# Mutating a minibinder against a CopG domain protein

The target, a ribbon-helix-helix CopG domain-containing protein from Bacillales: MKEQTFTSFEQYEEYLRNKMIYKAKRKGLEGEGLAEYLKKHENDAARIWKENDLQKWLEKDGYVTIAVWRDETGQRKIGRGRPKKPEGQKLKHSIHVRLDEEMFKKLNHFCQEKKVDVSEAIRILIHNL

The starting minibinder, 63 residues long: MSLFELKDGEEVETEIDGTKIILYREGDTFIAEFRKRDRDFNIILWIYFDENGEVISRILQIN

Modelled complex:
């Protein structure tokens, strides 16, 4: 599953319009039928934006994240499972520490007992605080 | 049972007024997932919380 960020309602609205075009074409709608479908659903983007408080999150964060299913060619990628962890849950922070000999031995012993590497050992210890 | 009382890997599901609500935990992350139909769209919202109940992130899927 890919994620896309939008920094404005207008970017989001364009994304939704293209998705509506795709849905209409799957129903066999073209020309006037497509135009009628798009007009019938012209307020759907704004309604979904409002009902999910996306304006509030845009103002707070400066962007909104939406899970997307299409590759760069516009072809749909099928994947409807739960998304990967959000950006705040990804391992995006690193630390660099120096250890004295005693600390190093203790950490290595813990890693051996738990059968984990150093990075995972530190995460386990932090989890248990 | 509240979301923050869940043990790691626990999940509870309910439905209110046509919206499916799934509360679950993955490690120290607590998730509220909302699934509903909105005309021609299936809407899924994930809200991720840390162990202190603060929102870490949200993701919306519109299918």
């Amino acid at each position: 599953m890919k994620e896309q960020t939008f920094t404005s309602f207008e970017q989001y609205e364009e994304y939704l319009r293209n998705k509506m075009i795709y849905k209409a074409k799957r129903k066999g709608l073209e020309g006037e039928g497509l135009a009628e479908y798009l007009k019938k659903h012209e307020n759907d983007a704004a309604r979904i934006w409002k009902e999910n408080d996306l304006q509030k999150w845009l103002e707070k964060d400066g962007y909104v994240t939406i899970a997307v299913w299409r590759d760069e060619t516009g072809q749909r990628k099928i994947g409807r499972g739960r998304p990967k962890k959000p950006e705040g849950q990804k391992l995006k922070h690193s630390i660099h520490v120096r250890l004295d000999e005693e600390m190093f031995k203790k950490l290595n012993h813990f890693c051996q007992e738990k059968k984990v590497d150093v990075s995972e050992a530190i995460r386990i210890l932090i989890h248990n605080l | 049972m509240s979301l923050f009382e869940l043990k790691d890997g626990e999940e509870v599901e309910t439905e209110i007024d046509g919206t499916k609500i799934i509360l679950y935990r993955e490690g120290d992350t607590f998730i509220a997932e909302f699934r509903k139909r909105d005309r021609d769209f299936n809407i899924i919202l994930w809200i991720y919380f840390d162990e202190n109940g603060e929102v870490i992130s949200r993701i919306l899927q519109i299918n």

The site combines target helices bearing Leu16, Ile48 and Trp57, a strand running through Thr65 to Ala67, and a loop carrying Arg82. All structures and binding effects here are computed, not measured. Each trial mutates the parent sequence, meaning the best binder so far.

## Trial 1

If the parent sequence acquires R39W+L60R, which way is binding predicted to move?

Result: Downward, with no reliable pose. In the parent, loop residue Arg39 forms a salt bridge with target Asp44. Leu60, on strand 5, rests against target Leu54 and pairs backbones with target Thr65 and Ala67. Charge may suit that greasy spot poorly, though either mutation could be responsible.

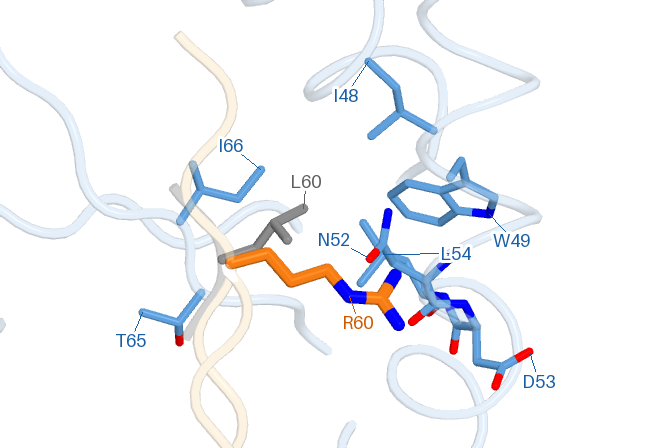
L60R on the parent's pose near target Ile48 and Leu54, with the old side chain gray, the new one orange and target residues blue. Each close-up shows one of several predicted models, with close polar atoms joined by dashes; the text counts only contacts that most of the models share.

## Trial 2

How would you characterise the predicted outcome of E11L+L60K?

Result: Impaired binding, again without a trustworthy pose. Leucine cannot replace the strand 1 salt bridge from Glu11 to target Arg82, and lysine brings charge to the nonpolar surroundings of position 60.

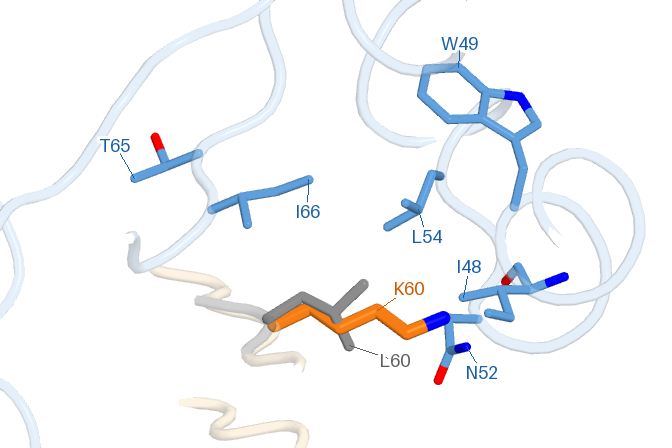
L60K laid onto the parent's pose, near target Ile48 and Leu54.

## Trial 3

Is any binding benefit expected from S2K+D28N?

Result: No predicted benefit, no harm. Both positions lie in loops that make no lasting target contact before or after. The parent stays.

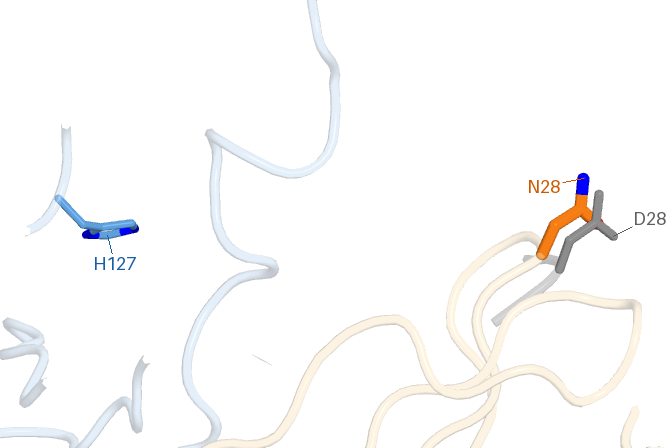
D28N, shown with target His127.

## Trial 4

Would D38A+L60F hurt the binder's modelled grip?

Result: No, it should hold steady. Ala38, on strand 3, gives up a salt bridge to target Arg47 but escapes repulsion from target Glu51 and touches target Ile48. Phe60 keeps the backbone pairing and spreads onto target Ile48, Asn52, Trp57 and Ile66. The extra packing brings no net gain, so the parent stays.

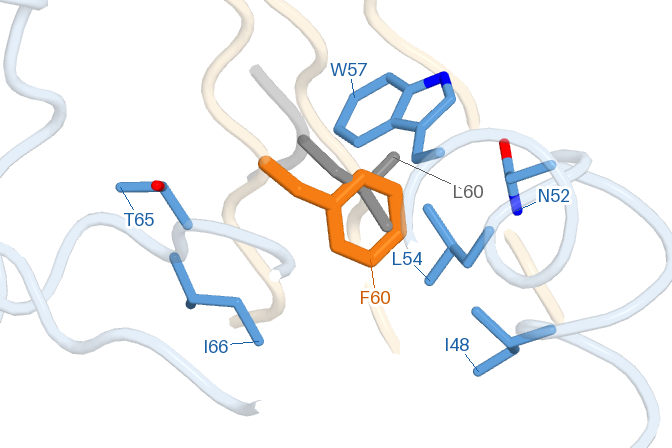
L60F among target Ile48, Leu54, Trp57 and Ile66.

## Trial 5

Where is binding expected to go with F41D+R58E?

Result: Downward, and no dependable pose emerges. Phe41, on strand 4, normally nestles among target Leu16, Met20 and Ile48, a poor setting for aspartate. On strand 5, Arg58 lies against target Trp57 and pairs with target Asp61, which glutamate would probably repel.

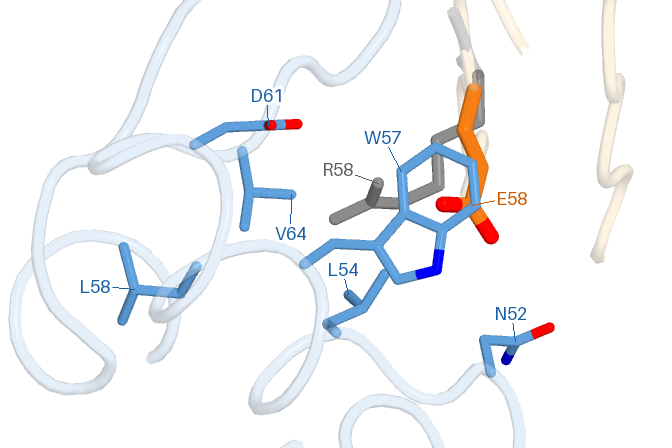
R58E laid onto the parent's pose, near target Trp57 and Asp61.

## Trial 6

What outcome is predicted for L60Q+I62W?

Result: Impaired binding, with the pose unresolved. Ile62, on strand 5, fits against target Tyr12, Leu16 and Ile48, where tryptophan may be too bulky. Glutamine also makes position 60 polar.

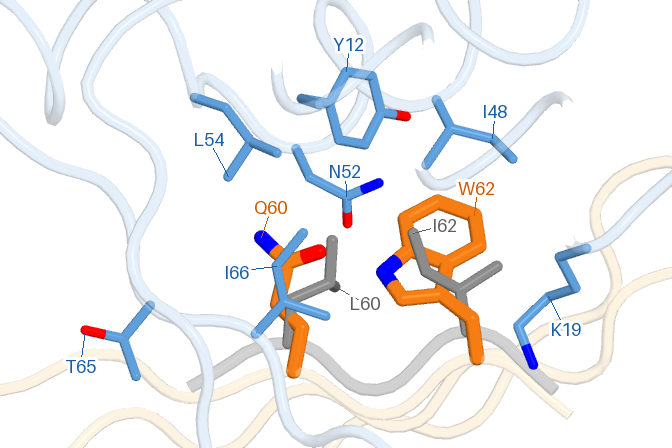
I62W+L60Q on the parent's pose, near target Tyr12, Ile48 and Leu54.

## Trial 7

Does D28N+R39P offer any predicted benefit?

Result: Neither benefit nor harm is predicted, and the parent stays. Asn28 remains out of contact. Pro39 loses the salt bridge to target Asp44 but also sheds repulsion from target Arg47, which may compensate.

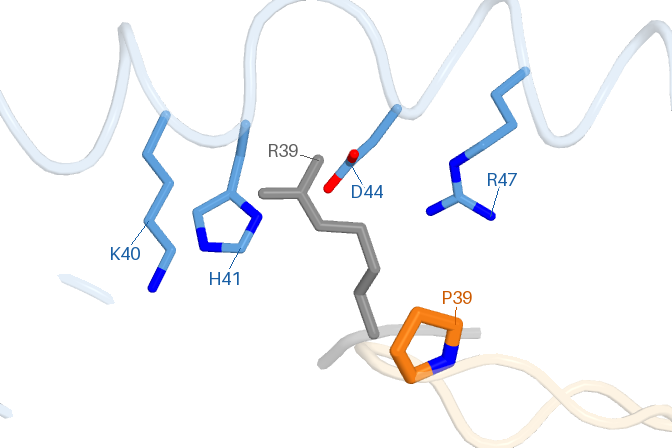
R39P near target Asp44 and Arg47.

## Trial 8

Would I22R+D28N weaken the computed grip?

Result: No, it should hold, and the parent stays. Ile22, on strand 2, only grazes target Arg82, and neither new residue makes a stable contact. Binder Glu26 replaces Glu11 as the partner of target Arg82, suggesting that another acid can fill this role.

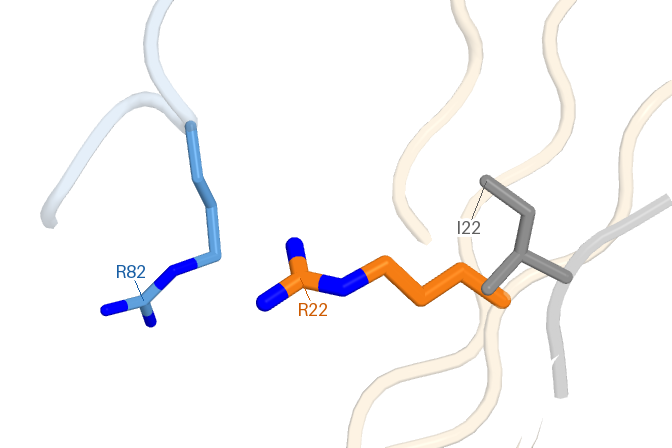
I22R near target Arg82.

## Trial 9

Suppose the parent gains D40T+L60Y: which way does predicted binding move?

Result: Downward, with no convincing pose. Threonine removes the carboxylate of loop residue Asp40, which hydrogen-bonds to target Tyr37. Since phenylalanine is tolerated at 60, tyrosine's hydroxyl may also be a problem, but the two effects cannot be separated.

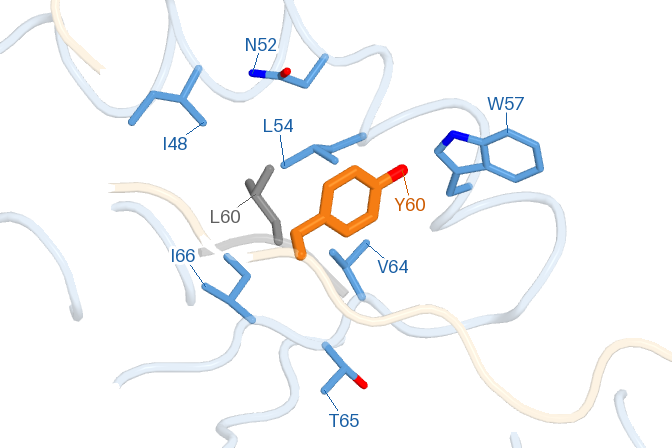
L60Y near target Ile48, Leu54 and Trp57.

## Trial 10

How would you describe the modelled effect of L45I+I59L?

Result: Greatly improved predicted binding. On strand 4, Leu45 has no persistent contact, whereas Ile45 meets target Asn52 and Trp57. On strand 5, Leu59 extends the old contact with target Ala67 to Thr65, Ile66 and Pro83. Binder Lys36 also gains a hydrogen bond to target Asn52. These swaps change shape while staying hydrophobic, so a closer fit is the likely explanation. Both carry forward into the new parent sequence.

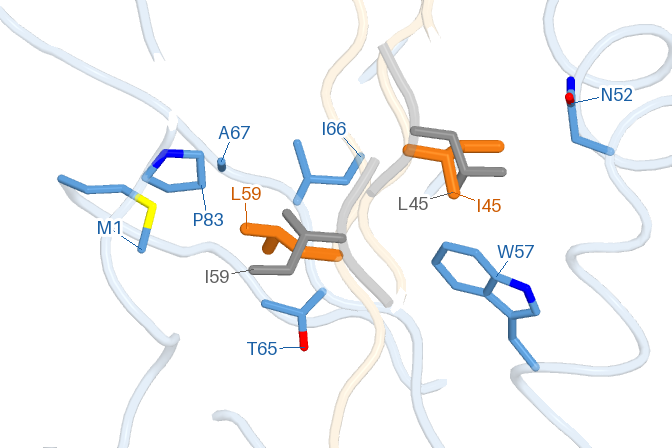
I59L+L45I with target Asn52, Trp57, Ile66 and Ala67.

## Trial 11

Should we expect any benefit from E33Q+I62Y?

Result: None; it is a large predicted liability. Neutralising Glu33, on strand 3, removes a salt bridge to target Arg82. Tyr62 leaves target Tyr12 and Leu16 for Ile66 and Val68, perhaps because the ring does not fit. The binder shifts, and its Glu11 and Tyr24 also lose target Arg82.

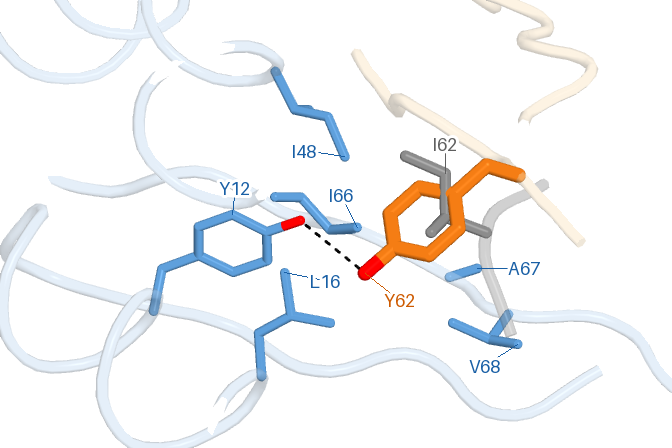
I62Y with target Tyr12, Leu16, Ile66 and Val68.

## Trial 12

Would E11M+D40T loosen the predicted grip?

Result: Yes, binding is expected to weaken. Met11 merely brushes target Arg82 where glutamate made a salt bridge. Thr40 keeps the backbone hydrogen bond to target Lys23 but loses the bond to target Tyr37.

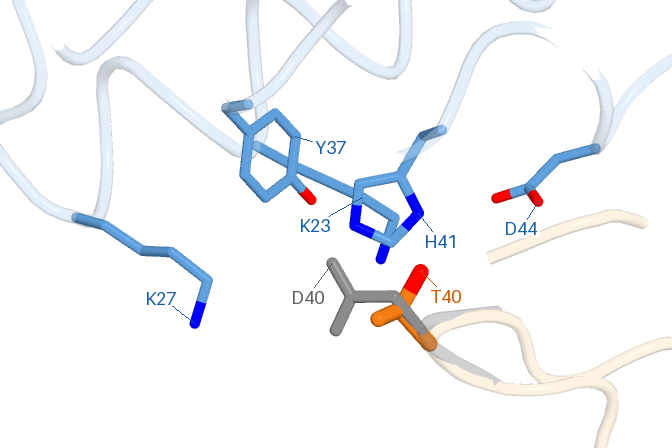
D40T near target Lys23 and Tyr37.

## Trial 13

In which direction would Y48R+R58H move computed binding?

Result: Sharply downward. Arg48, on strand 4, loses tyrosine's contact with target Pro86. His58 still touches target Trp57 but trades the salt bridge with target Asp61 for a hydrogen bond, probably a weaker anchor. The pose shifts too.

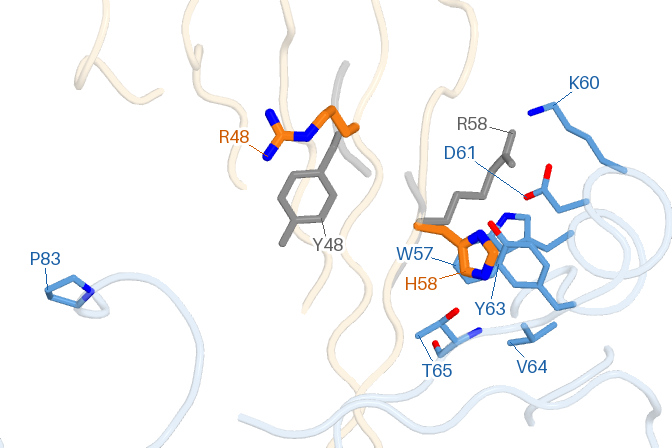
R58H+Y48R with target Trp57, Asp61 and Pro83.

## Trial 14

What does the prediction make of D38P+N63R?

Result: Impaired predicted binding. Pro38 loses the salt bridge to target Arg47. Alanine is tolerated here, so proline's rigid backbone may matter more than the missing charge. At the end of strand 5, Arg63 drops a backbone hydrogen bond to target Lys23 and approaches the like-charged target Arg76.

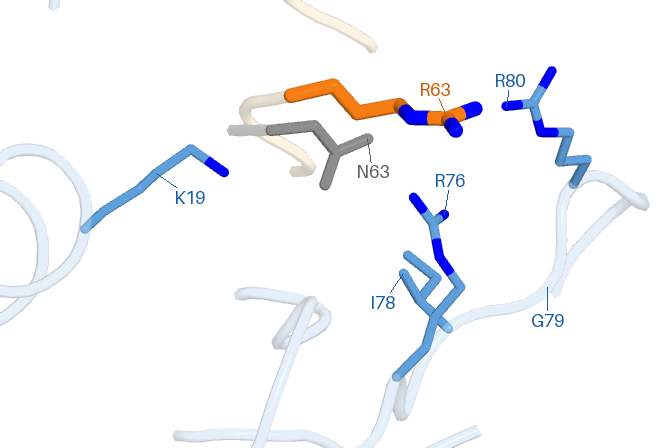
N63R near target Lys19, Arg76 and Arg80.

## Trial 15

Is there a predicted benefit from I47E+I62V?

Result: None; the modelled effect is harmful. Glu47, on strand 4, abandons isoleucine's hydrophobic contact with target Trp57. The shorter Val62 keeps target Leu16 and picks up Ile66, but loses Tyr12 and a backbone hydrogen bond to Lys19.

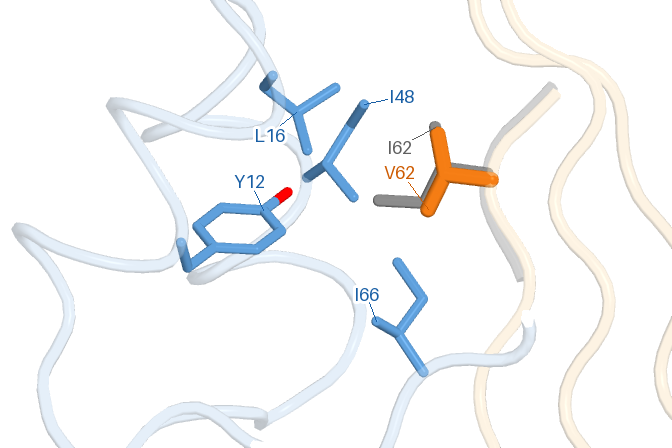
I62V among target Tyr12, Leu16 and Ile66.

## Trial 16

Is Y24R+S57E expected to hurt the grip?

Result: Yes, it should weaken binding. Tyr24, on strand 2, lies against target Arg82; arginine instead bonds to the backbone of target Arg80. Glu57, on strand 5, leaves target Pro86 and pairs with target Arg82, but sits near the acidic target Glu3. As the pose shifts, binder Glu11 and Glu33 lose their bridges to target Arg82.

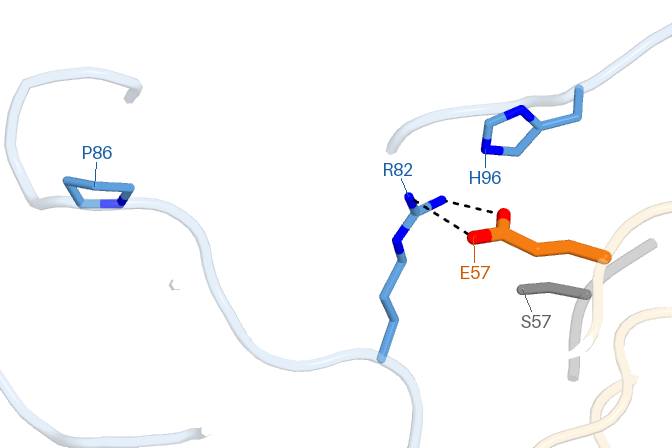
S57E near target Arg82 and Pro86.

## Trial 17

If the parent acquires E13T+L60A, where does predicted binding go?

Result: Upward. Position 13, on strand 1, stays out of contact. Ala60 gives up target Leu54 and Ile66 but keeps Trp57 and the backbone pairing, while binder Ile62 regains contact with target Ile48. A small side chain may let the strand settle better, though the contacts do not establish this and neither mutation is tested alone. Both join the parent sequence.

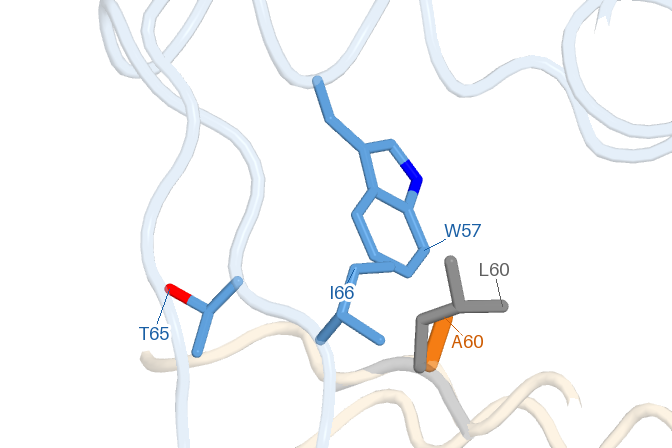
L60A near target Trp57, Thr65 and Ile66, with the old binder laid onto the new pose.

## Trial 18

How would you characterise the computed effect of K36Y+D40N?

Result: Severely impaired predicted binding. Tyr36, on strand 3, keeps lysine's hydrogen bond to target Asn52. Asn40 loses the bonds to target Lys23 and Tyr37 and only skims target His41. Neighbouring binder Arg39 loses target Asp44, suggesting that the whole loop is disturbed.

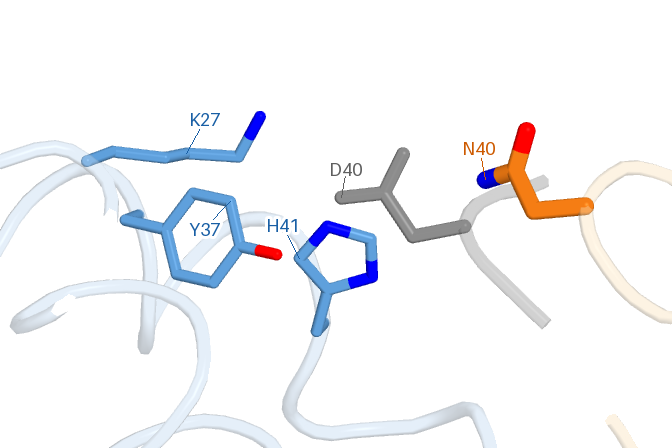
D40N near target Lys27, Tyr37 and His41.

## What the target wants

The best design combines E13T+L45I+I59L+L60A and is predicted to bind far better than the start, with a confidently modelled interface: MSLFELKDGEEVTTEIDGTKIILYREGDTFIAEFRKRDRDFNIIIWIYFDENGEVISRLAQIN

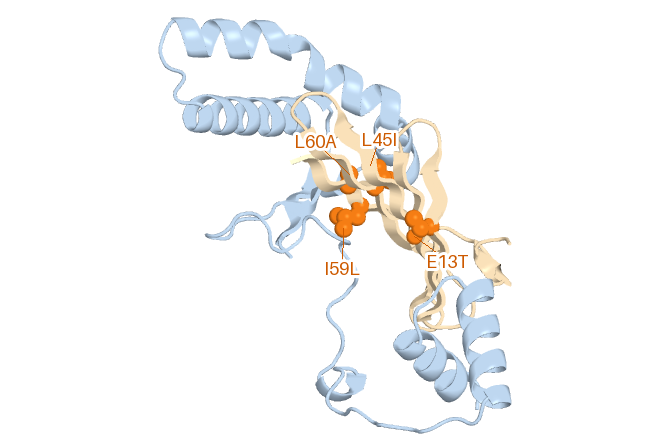
The final complex, with the target pale blue, the binder pale orange and the mutated side chains as orange spheres.

The predictions favor a well-fitted hydrophobic face on binder strands 4 and 5. Phe41 and Ile62 cover target Leu16 and Ile48, Ile45 and Ile47 meet target Trp57, and Leu59 lies along the target's strand. Position 60 pairs with that strand through its backbone and can be small and nonpolar.

Around this core, the predictions favor acids facing target Arg82, such as binder Glu11, with Tyr24 alongside. They also favor Asp40 toward target Tyr37 and Arg58 toward target Asp61.

Because the mutations come in pairs, individual rules remain inferences. The patterns to avoid are charge at binder positions 41 and 47, polar groups at 60, larger or smaller replacements for Ile62, and loss of the acid at 40.